# Minibinder variants against an AA1-like domain-containing protein

The target is an AA1-like domain-containing protein from Clavicipitaceae.

Target sequence: MHISTILTISLATTAFSRAADKVCTSTSSATLTWRITNFDYHSLETFTTPAHQNDYGSANFTLENSALSYRTTCAGVSAQAPDYFYGDKVYECETPADEKGDMSRFAFDKKSGVLRINQTWVCERDGSRFDGLGEVRLDLKCREDRWVNPEWKMGEDYSRRSVSCGRVDVPVNITYLQGTA

Starting binder: MKVLDEASQILDGGRSVDFPIDFDDLAEALSDAPDGEYDVLQRLPDGSLRRMKVFVDDGDVRSIFFREDEQ

Predicted structure:
């Protein structure tokens, strides 16, 4: 009794798929690069009355890892005036839902300009896994805008102070990499 | 077994190529190596060298490790 043989077309398409899988492990272990794009810092301090203040700071950027087919959106928010980001809080970035083994995190110190990145990713078709740390000192160009309501009345904002810094595109220095297969 | 020195250059056969060593290159170069830890110099695309640790276990390259402050 012969088992029916399914005719398989073992052509360039198969080799092309395997080349794509090897690119993840090869890139991760040999030519890994990280870039930050569109890094933007913004803070807003609003007096809704002379006696009541709301404080808000945000940091946003895109992380590009040369071994990944997707870009990672990172964002952090803080109400801890005056610098909002002190390098001690870790923020999680967004990861595609189907990339369950992947994780990206950052910490930002506004005063020094240091951004620290931690990323873990899996090359699923290869069975490899990587964990990386990196950092970069951002040269932020900041502008402060201040507004005071000259004819303030109840129900209007009293004053605002905003700080905007960015937009910065830079490579990240990789300070640690571990890979397993 | 010798520690791989100029691994990217060795694999290149002496010709200058901006190509780094990956897991497959390391596994081939260490295919007859005893289990253990190896120091490897990896040539990066910018021409600089990076020292990595490579761990061979059960005849295979199992992990790599790079840390900037150990260069």
């Amino acid at each position: 009794m012969h088992i029916s043989t399914i005719l398989t077309i073992s052509l360039a398409t198969t080799a092309f798929s395997r080349a794509a899988d090897k690119v993840c492990t090869s890139t991760s272990s040999a030519t890994l690069t990280w870039r930050i794009t569109n890094f933007d810092y913004h803070s807003l301090e609003t007096f809704t009355t002379p006696a009541h203040q709301n404080d808000y700071g945000s940091a946003n950027f895109t992380l590009e890892n040369s071994a990944l087919s997707y870009r990672t959106t990172c964002a952090g928010v803080s109400a801890q005036a005056p610098d909002y980001f002190y390098g001690d809080k870790v923020y999680e970035c967004e990861t595609p839902a189907d990339e369950k083994g992947d994780m990206s995190r950052f910490a930002f110190d506004k005063k020094s300009g240091v951004l620290r990145i931690n990323q873990t990713w899996v090359c699923e078709r290869d069975g490899s896994r990587f964990d990386g740390l990196g950092e970069v000192r951002l040269d932020l160009k900041c502008r402060e805008d201040r507004w005071v309501n000259p004819e303030w009345k109840m129900g209007e904002d009293y004053s605002r102070r905003s700080v905007s810094c960015g937009r910065v595109d830079v490579p990240v220095n990789i300070t640690y990499l571990q890979g397993t297969a | 077994m010798k520690v791989l020195d100029e691994a990217s250059q060795i694999l290149d056969g002496g010709r200058s190529v901006d190509f780094p060593i990956d897991f497959d290159d390391l596994a081939e170069a260490l295919s007859d190596a005893p289990d253990g830890e190896y120091d490897v110099l990896q040539r990066l695309p910018d021409g600089s060298l990076r020292r990595m640790k490579v761990f061979v276990d059960d005849g295979d390259v199992r992990s790599i490790f790079f840390r900037e402050d150990e260069q």

All structures and outcomes here come from computer prediction, and none has been confirmed by experiment.

## The binder's third strand and second helix

The first variant combines Pro20Phe, Leu44Gly and Ser63Pro, and is strongly disfavored by the calculation. In the starting binder, Pro20 has no lasting target contact, Leu44 grazes target Ala30, and Ser63 rests on target Thr180. The variant has no reliable placement. Proline may distort the third strand, which pairs with the target's backbone, but the mutations cannot be judged separately.

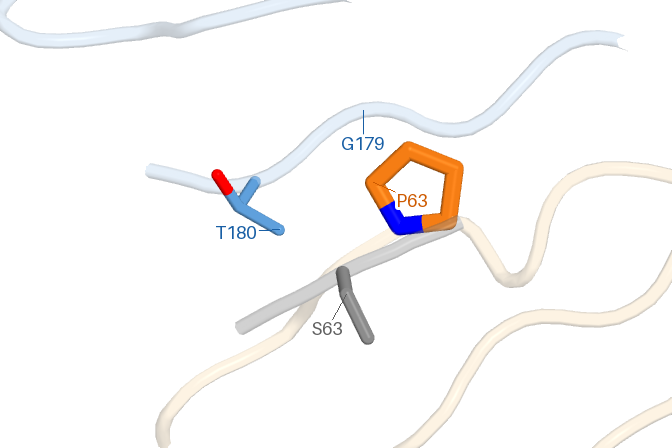
Ser63Pro overlaid on the earlier pose near target Gly179 and Thr180, with the old side chain gray, the new one orange and target residues blue. Dashes in these pictures mark polar contacts in a single prediction; the text counts only contacts that most of the models share.

Phe23Gln is predicted to weaken binding greatly. From the binder's second helix, Phe23 lies against target Thr25, Phe130 and Gly179. Glutamine yields no dependable complex, probably because a flexible, polar side chain covers this patch poorly.

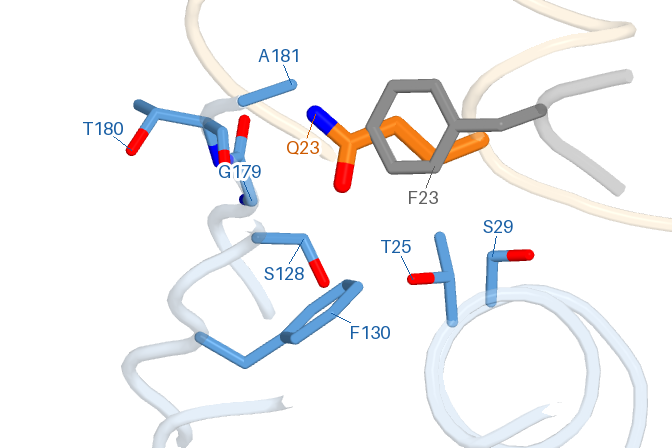
Phe23Gln with target Thr25, Phe130 and Gly179.

The calculation heavily disfavors Glu68Val. Glu68, just past the third strand, hydrogen bonds to target Asn173, and both pairs its backbone with target Thr175 and leans on it. Valine cannot form a side-chain hydrogen bond, which may be why the pose becomes uncertain.

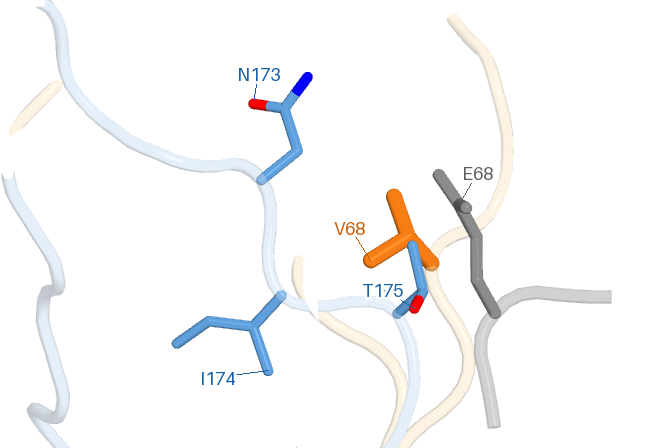
Glu68Val beside target Asn173 and Thr175.

Glu68Thr is also predicted to weaken binding sharply. Threonine offers a hydroxyl, yet no credible pose emerges. It may be too short to reach target Asn173 as glutamate does.

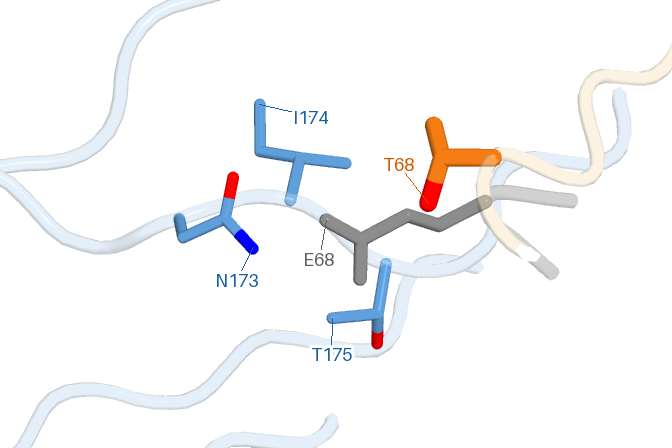
Glu68Thr on the earlier pose, near target Asn173 and Thr175.

With Phe23Ser, binding is predicted to weaken severely. The binder is not placed convincingly, and serine would leave much of the surface around target Thr25 and Phe130 uncovered. Together with glutamine, this suggests a need for nonpolar bulk.

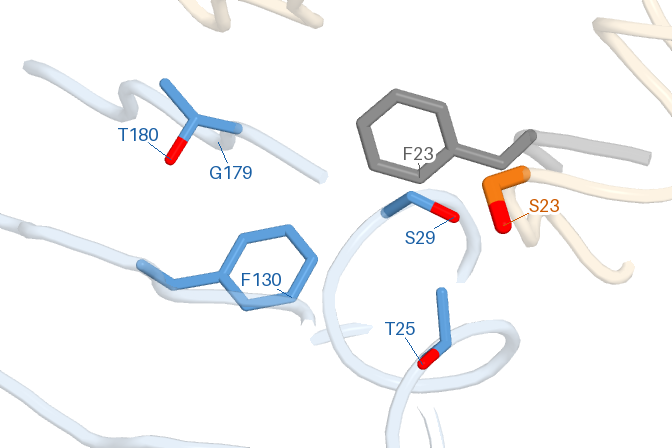
Phe23Ser on the earlier pose, facing target Thr25, Phe130 and Gly179.

Glu68Arg is strongly disfavored by the calculation. Arginine is long and polar, but it reverses the charge and donates hydrogen bonds where glutamate accepts them. No settled pose results, so all three replacements are consistent with target Asn173 preferring an acceptor with enough reach.

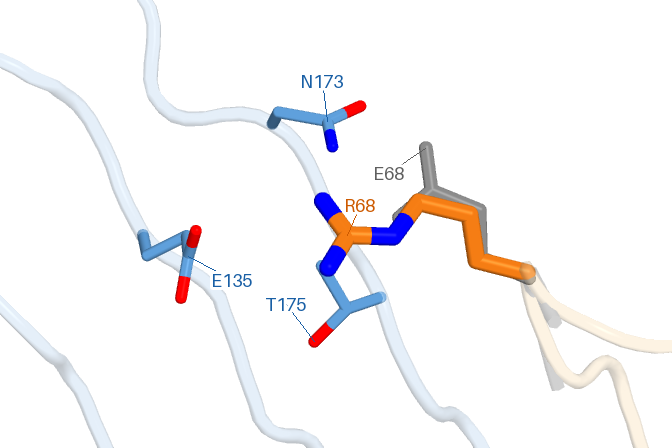
Glu68Arg on the earlier pose, with target Glu135, Asn173 and Thr175.

## The stretch facing target Thr175 to Gln178

Arg67Thr is predicted to weaken binding considerably. Arg67 only brushes target Thr175 and Tyr176, so its contacts do not explain why the variant lacks a reliable pose. The starting binder remains the parent sequence, the one on which new mutations are made.

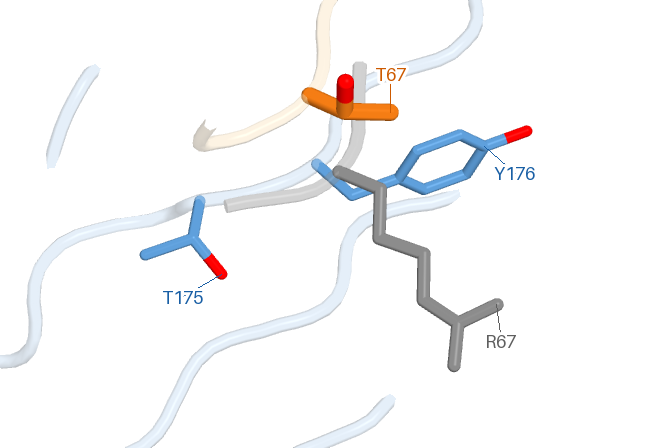
Arg67Thr next to target Thr175 and Tyr176.

Phe65Thr is strongly favored by the calculation. Phe65 sits against target Tyr176 and Gln178; threonine keeps both contacts and adds a hydrogen bond to Gln178, although binder Phe66 stops touching Tyr176. The new bond and threonine's natural preference for β-strands plausibly account for the gain. This variant becomes the parent sequence.

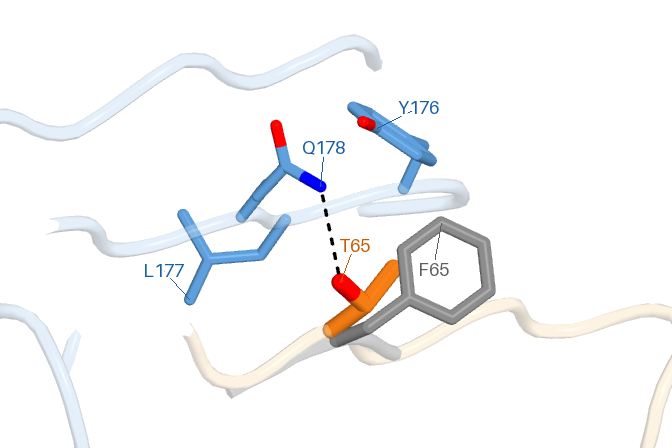
Phe65Thr across from target Tyr176, Leu177 and Gln178.

Gln42Arg, Thr65Ser and Phe66Leu together are predicted to weaken binding greatly. In the parent sequence, Gln42 hydrogen bonds to the backbone of target Ser29, Thr65 engages target Tyr176 and Gln178, and Phe66 meets target Leu177 through both packing and backbone pairing. The variant's placement is unreliable, and with three contacting residues changed, none can be singled out.

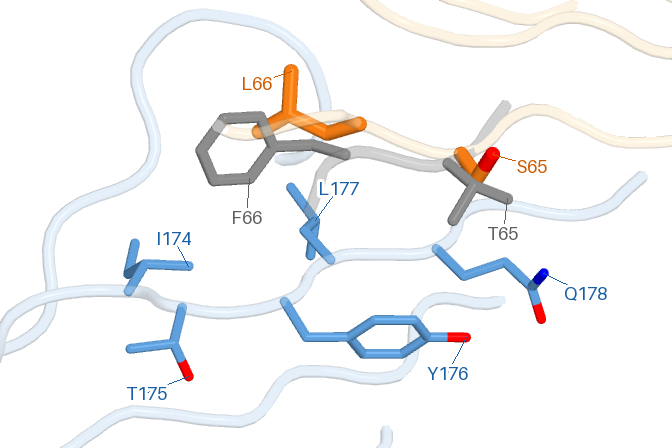
Phe66Leu and Thr65Ser on the earlier pose, along target Ile174 to Gln178.

The calculation strongly disfavors Phe66Ala on its own. Alanine could in principle keep the backbone hydrogen bond to target Leu177, but no trustworthy complex appears. The ring's packing probably helps hold the paired strands together.

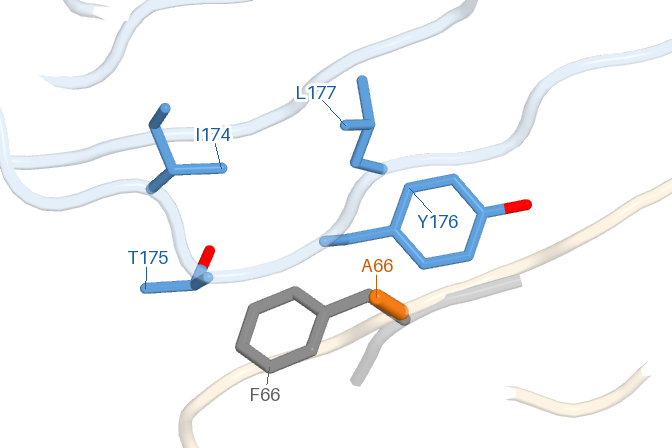
Phe66Ala on the earlier pose, near target Thr175, Tyr176 and Leu177.

Phe66Met is likewise predicted to weaken binding by a wide margin. Methionine supplies much of the hydrophobic volume that alanine lacks and still gives no secure pose against target Leu177. The flat, rigid shape of phenylalanine may be what counts.

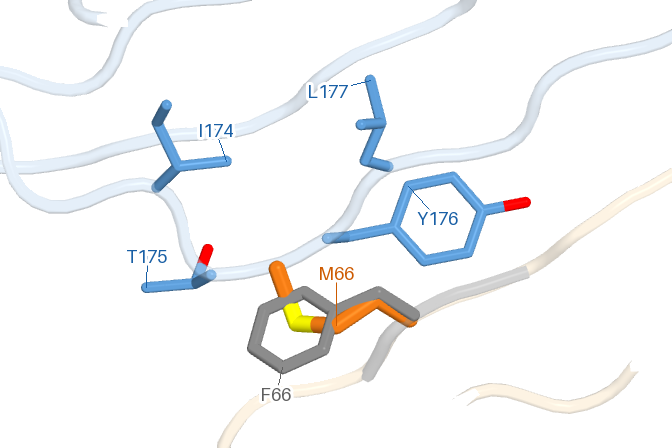
Phe66Met with target Thr175, Tyr176 and Leu177.

## The region around target Thr25 to Ala30

Phe23Trp is predicted to strengthen binding. In the parent sequence, Phe23 touches target Thr25, Gly179, Thr180 and Ala181. Tryptophan retains these, also reaches target Ser29 and Phe130, and hydrogen bonds to Ser29 through its backbone. The pose shifts, and binder Asp22 gains a hydrogen bond to target Ser26. The larger ring seems to fill the space between the target's helix and strands more fully. Trp23 joins Thr65 in the parent sequence.

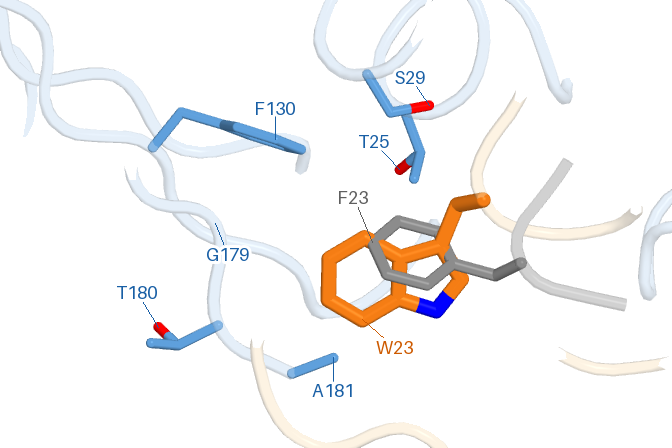
Phe23Trp among target Thr25, Ser29, Phe130 and Gly179 to Ala181, with the old binder overlaid on the new pose.

Ile64Leu leaves predicted binding essentially unchanged. Leucine preserves the backbone hydrogen bond to target Gly179 but loses isoleucine's contact with target Ser29 as the pose moves. The backbone pairing may matter more here than the exact side-chain shape. The parent sequence keeps Ile64.

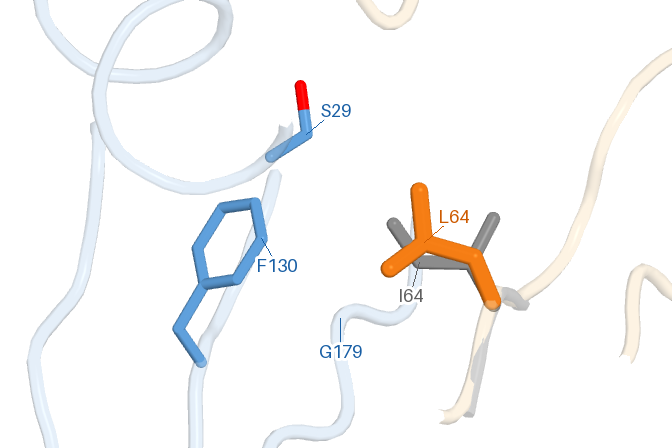
Ile64Leu near target Ser29, Phe130 and Gly179.

Asp22Leu is disfavored by the calculation. Aspartate's hydrogen bond to target Ser26 gives way to glancing contacts with Ser26 and target Arg18. In the shifted pose, binder Asp25 forms a salt bridge with Arg18, apparently too little compensation. A polar partner seems to suit Ser26 better, and Asp22 stays.

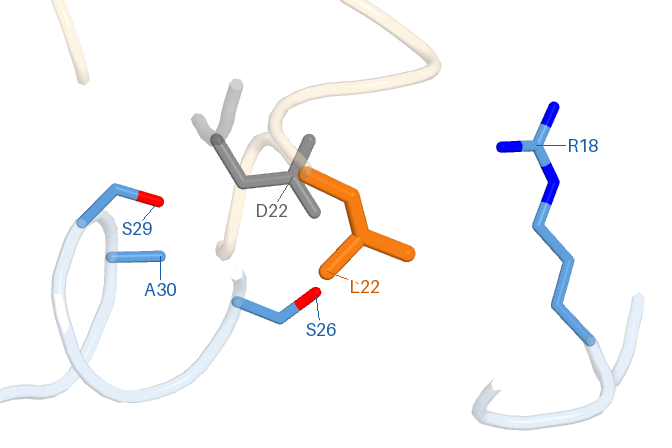
Asp22Leu beside target Arg18, Ser26 and Ser29.

A variant carrying Ile10Val, Trp23Leu and Glu68Arg is predicted to weaken binding drastically, and has no dependable pose. Ile10 makes no persistent target contact, whereas the other mutations remove the ring covering target Thr25 and Phe130 and the carboxylate near target Asn173. Glu68Arg was strongly disfavored alone and could account for the result, so the effect of leucine at position 23 remains unknown.

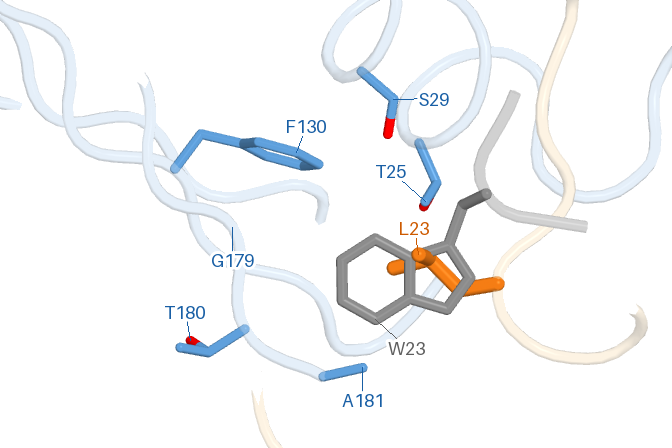
Trp23Leu facing target Thr25, Ser29, Phe130 and Gly179.

## The binder's periphery and the contact at target Leu177

The combination of Ile21Gly, Leu26Met and Asp39Leu is favored by the calculation. Binder position 21 only skims target Ser29 and Ala30 before and after, and positions 26 and 39 have no steady target contact in either design. The pose shifts, but these contacts do not explain the gain, and no single mutation can be credited. All three enter the parent sequence.

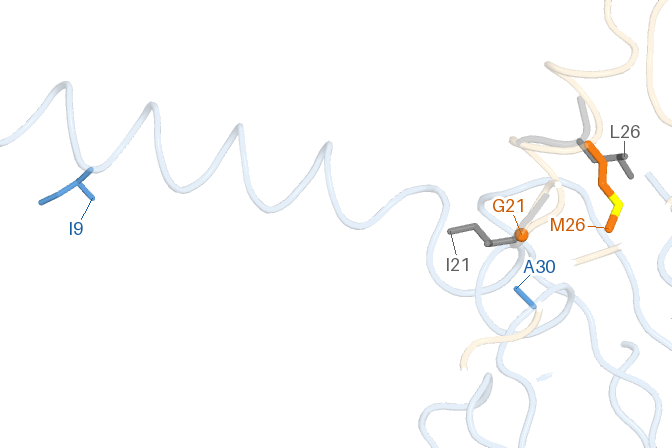
Ile21Gly and Leu26Met, with target Ile9 and Ala30.

Phe66Leu, now made alone, is predicted to weaken binding greatly. In this parent sequence, Phe66 rests on target Thr175 and Tyr176 while its backbone pairs with target Leu177. Leucine, like alanine and methionine, leaves the placement uncertain, which again points to a need for the aromatic ring.

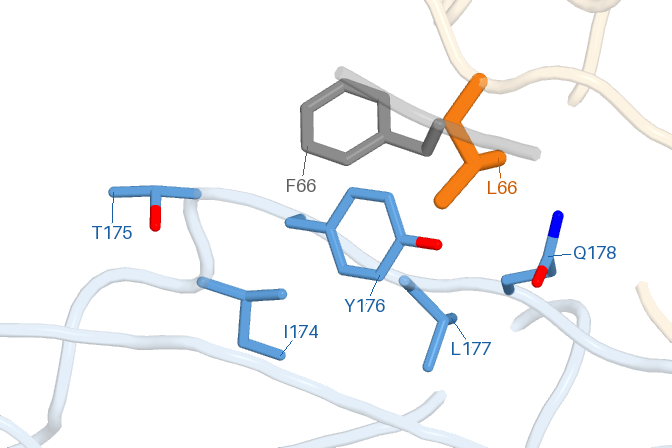
Phe66Leu on the earlier pose, along target Ile174 to Gln178.

## The whole interface

The best design carries Ile21Gly, Phe23Trp, Leu26Met, Asp39Leu and Phe65Thr. The calculation strongly favors it over the starting binder and models its interface with confidence.

Final binder: MKVLDEASQILDGGRSVDFPGDWDDMAEALSDAPDGEYLVLQRLPDGSLRRMKVFVDDGDVRSITFREDEQ

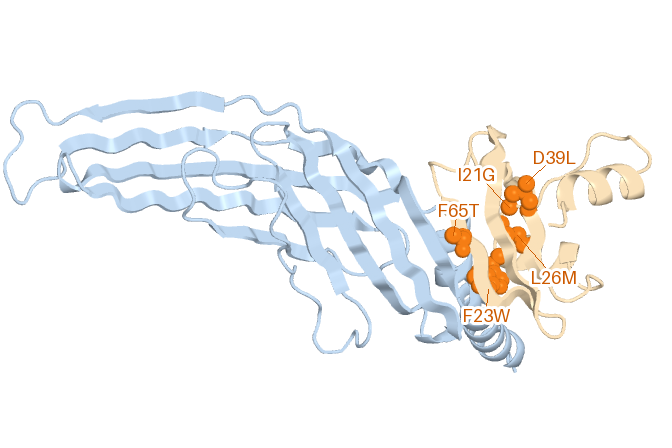
The final complex, with the target pale blue, the binder pale orange and side chains that differ from the start as orange spheres.

The predictions favor a binder that lays a strand alongside the target's final residues, with the backbones of binder Arg62, Ile64, Phe66 and Glu68 bonding to target Ala181, Gly179, Leu177 and Thr175, respectively. Along that stretch they favor threonine at 65 for a hydrogen bond to target Gln178, phenylalanine at 66, arginine at 67 against target Tyr176, and glutamate at 68 to reach target Asn173. Position 64 accepts isoleucine or leucine.

Beside the strand, they favor a large aromatic residue at binder position 23, with tryptophan the best tried, covering target Thr25, Phe130 and Gly179 to Ala181. Binder Asp22 supplies a polar partner for target Ser26. Binder Gln42 and Arg50 hydrogen bond to the backbone of target Ser29, though neither was varied alone.

The changes to avoid, according to the calculation, are small or flexible polar residues at 23, leucine at 22, nonaromatic residues at 66, threonine at 67, and valine, threonine or arginine in place of Glu68.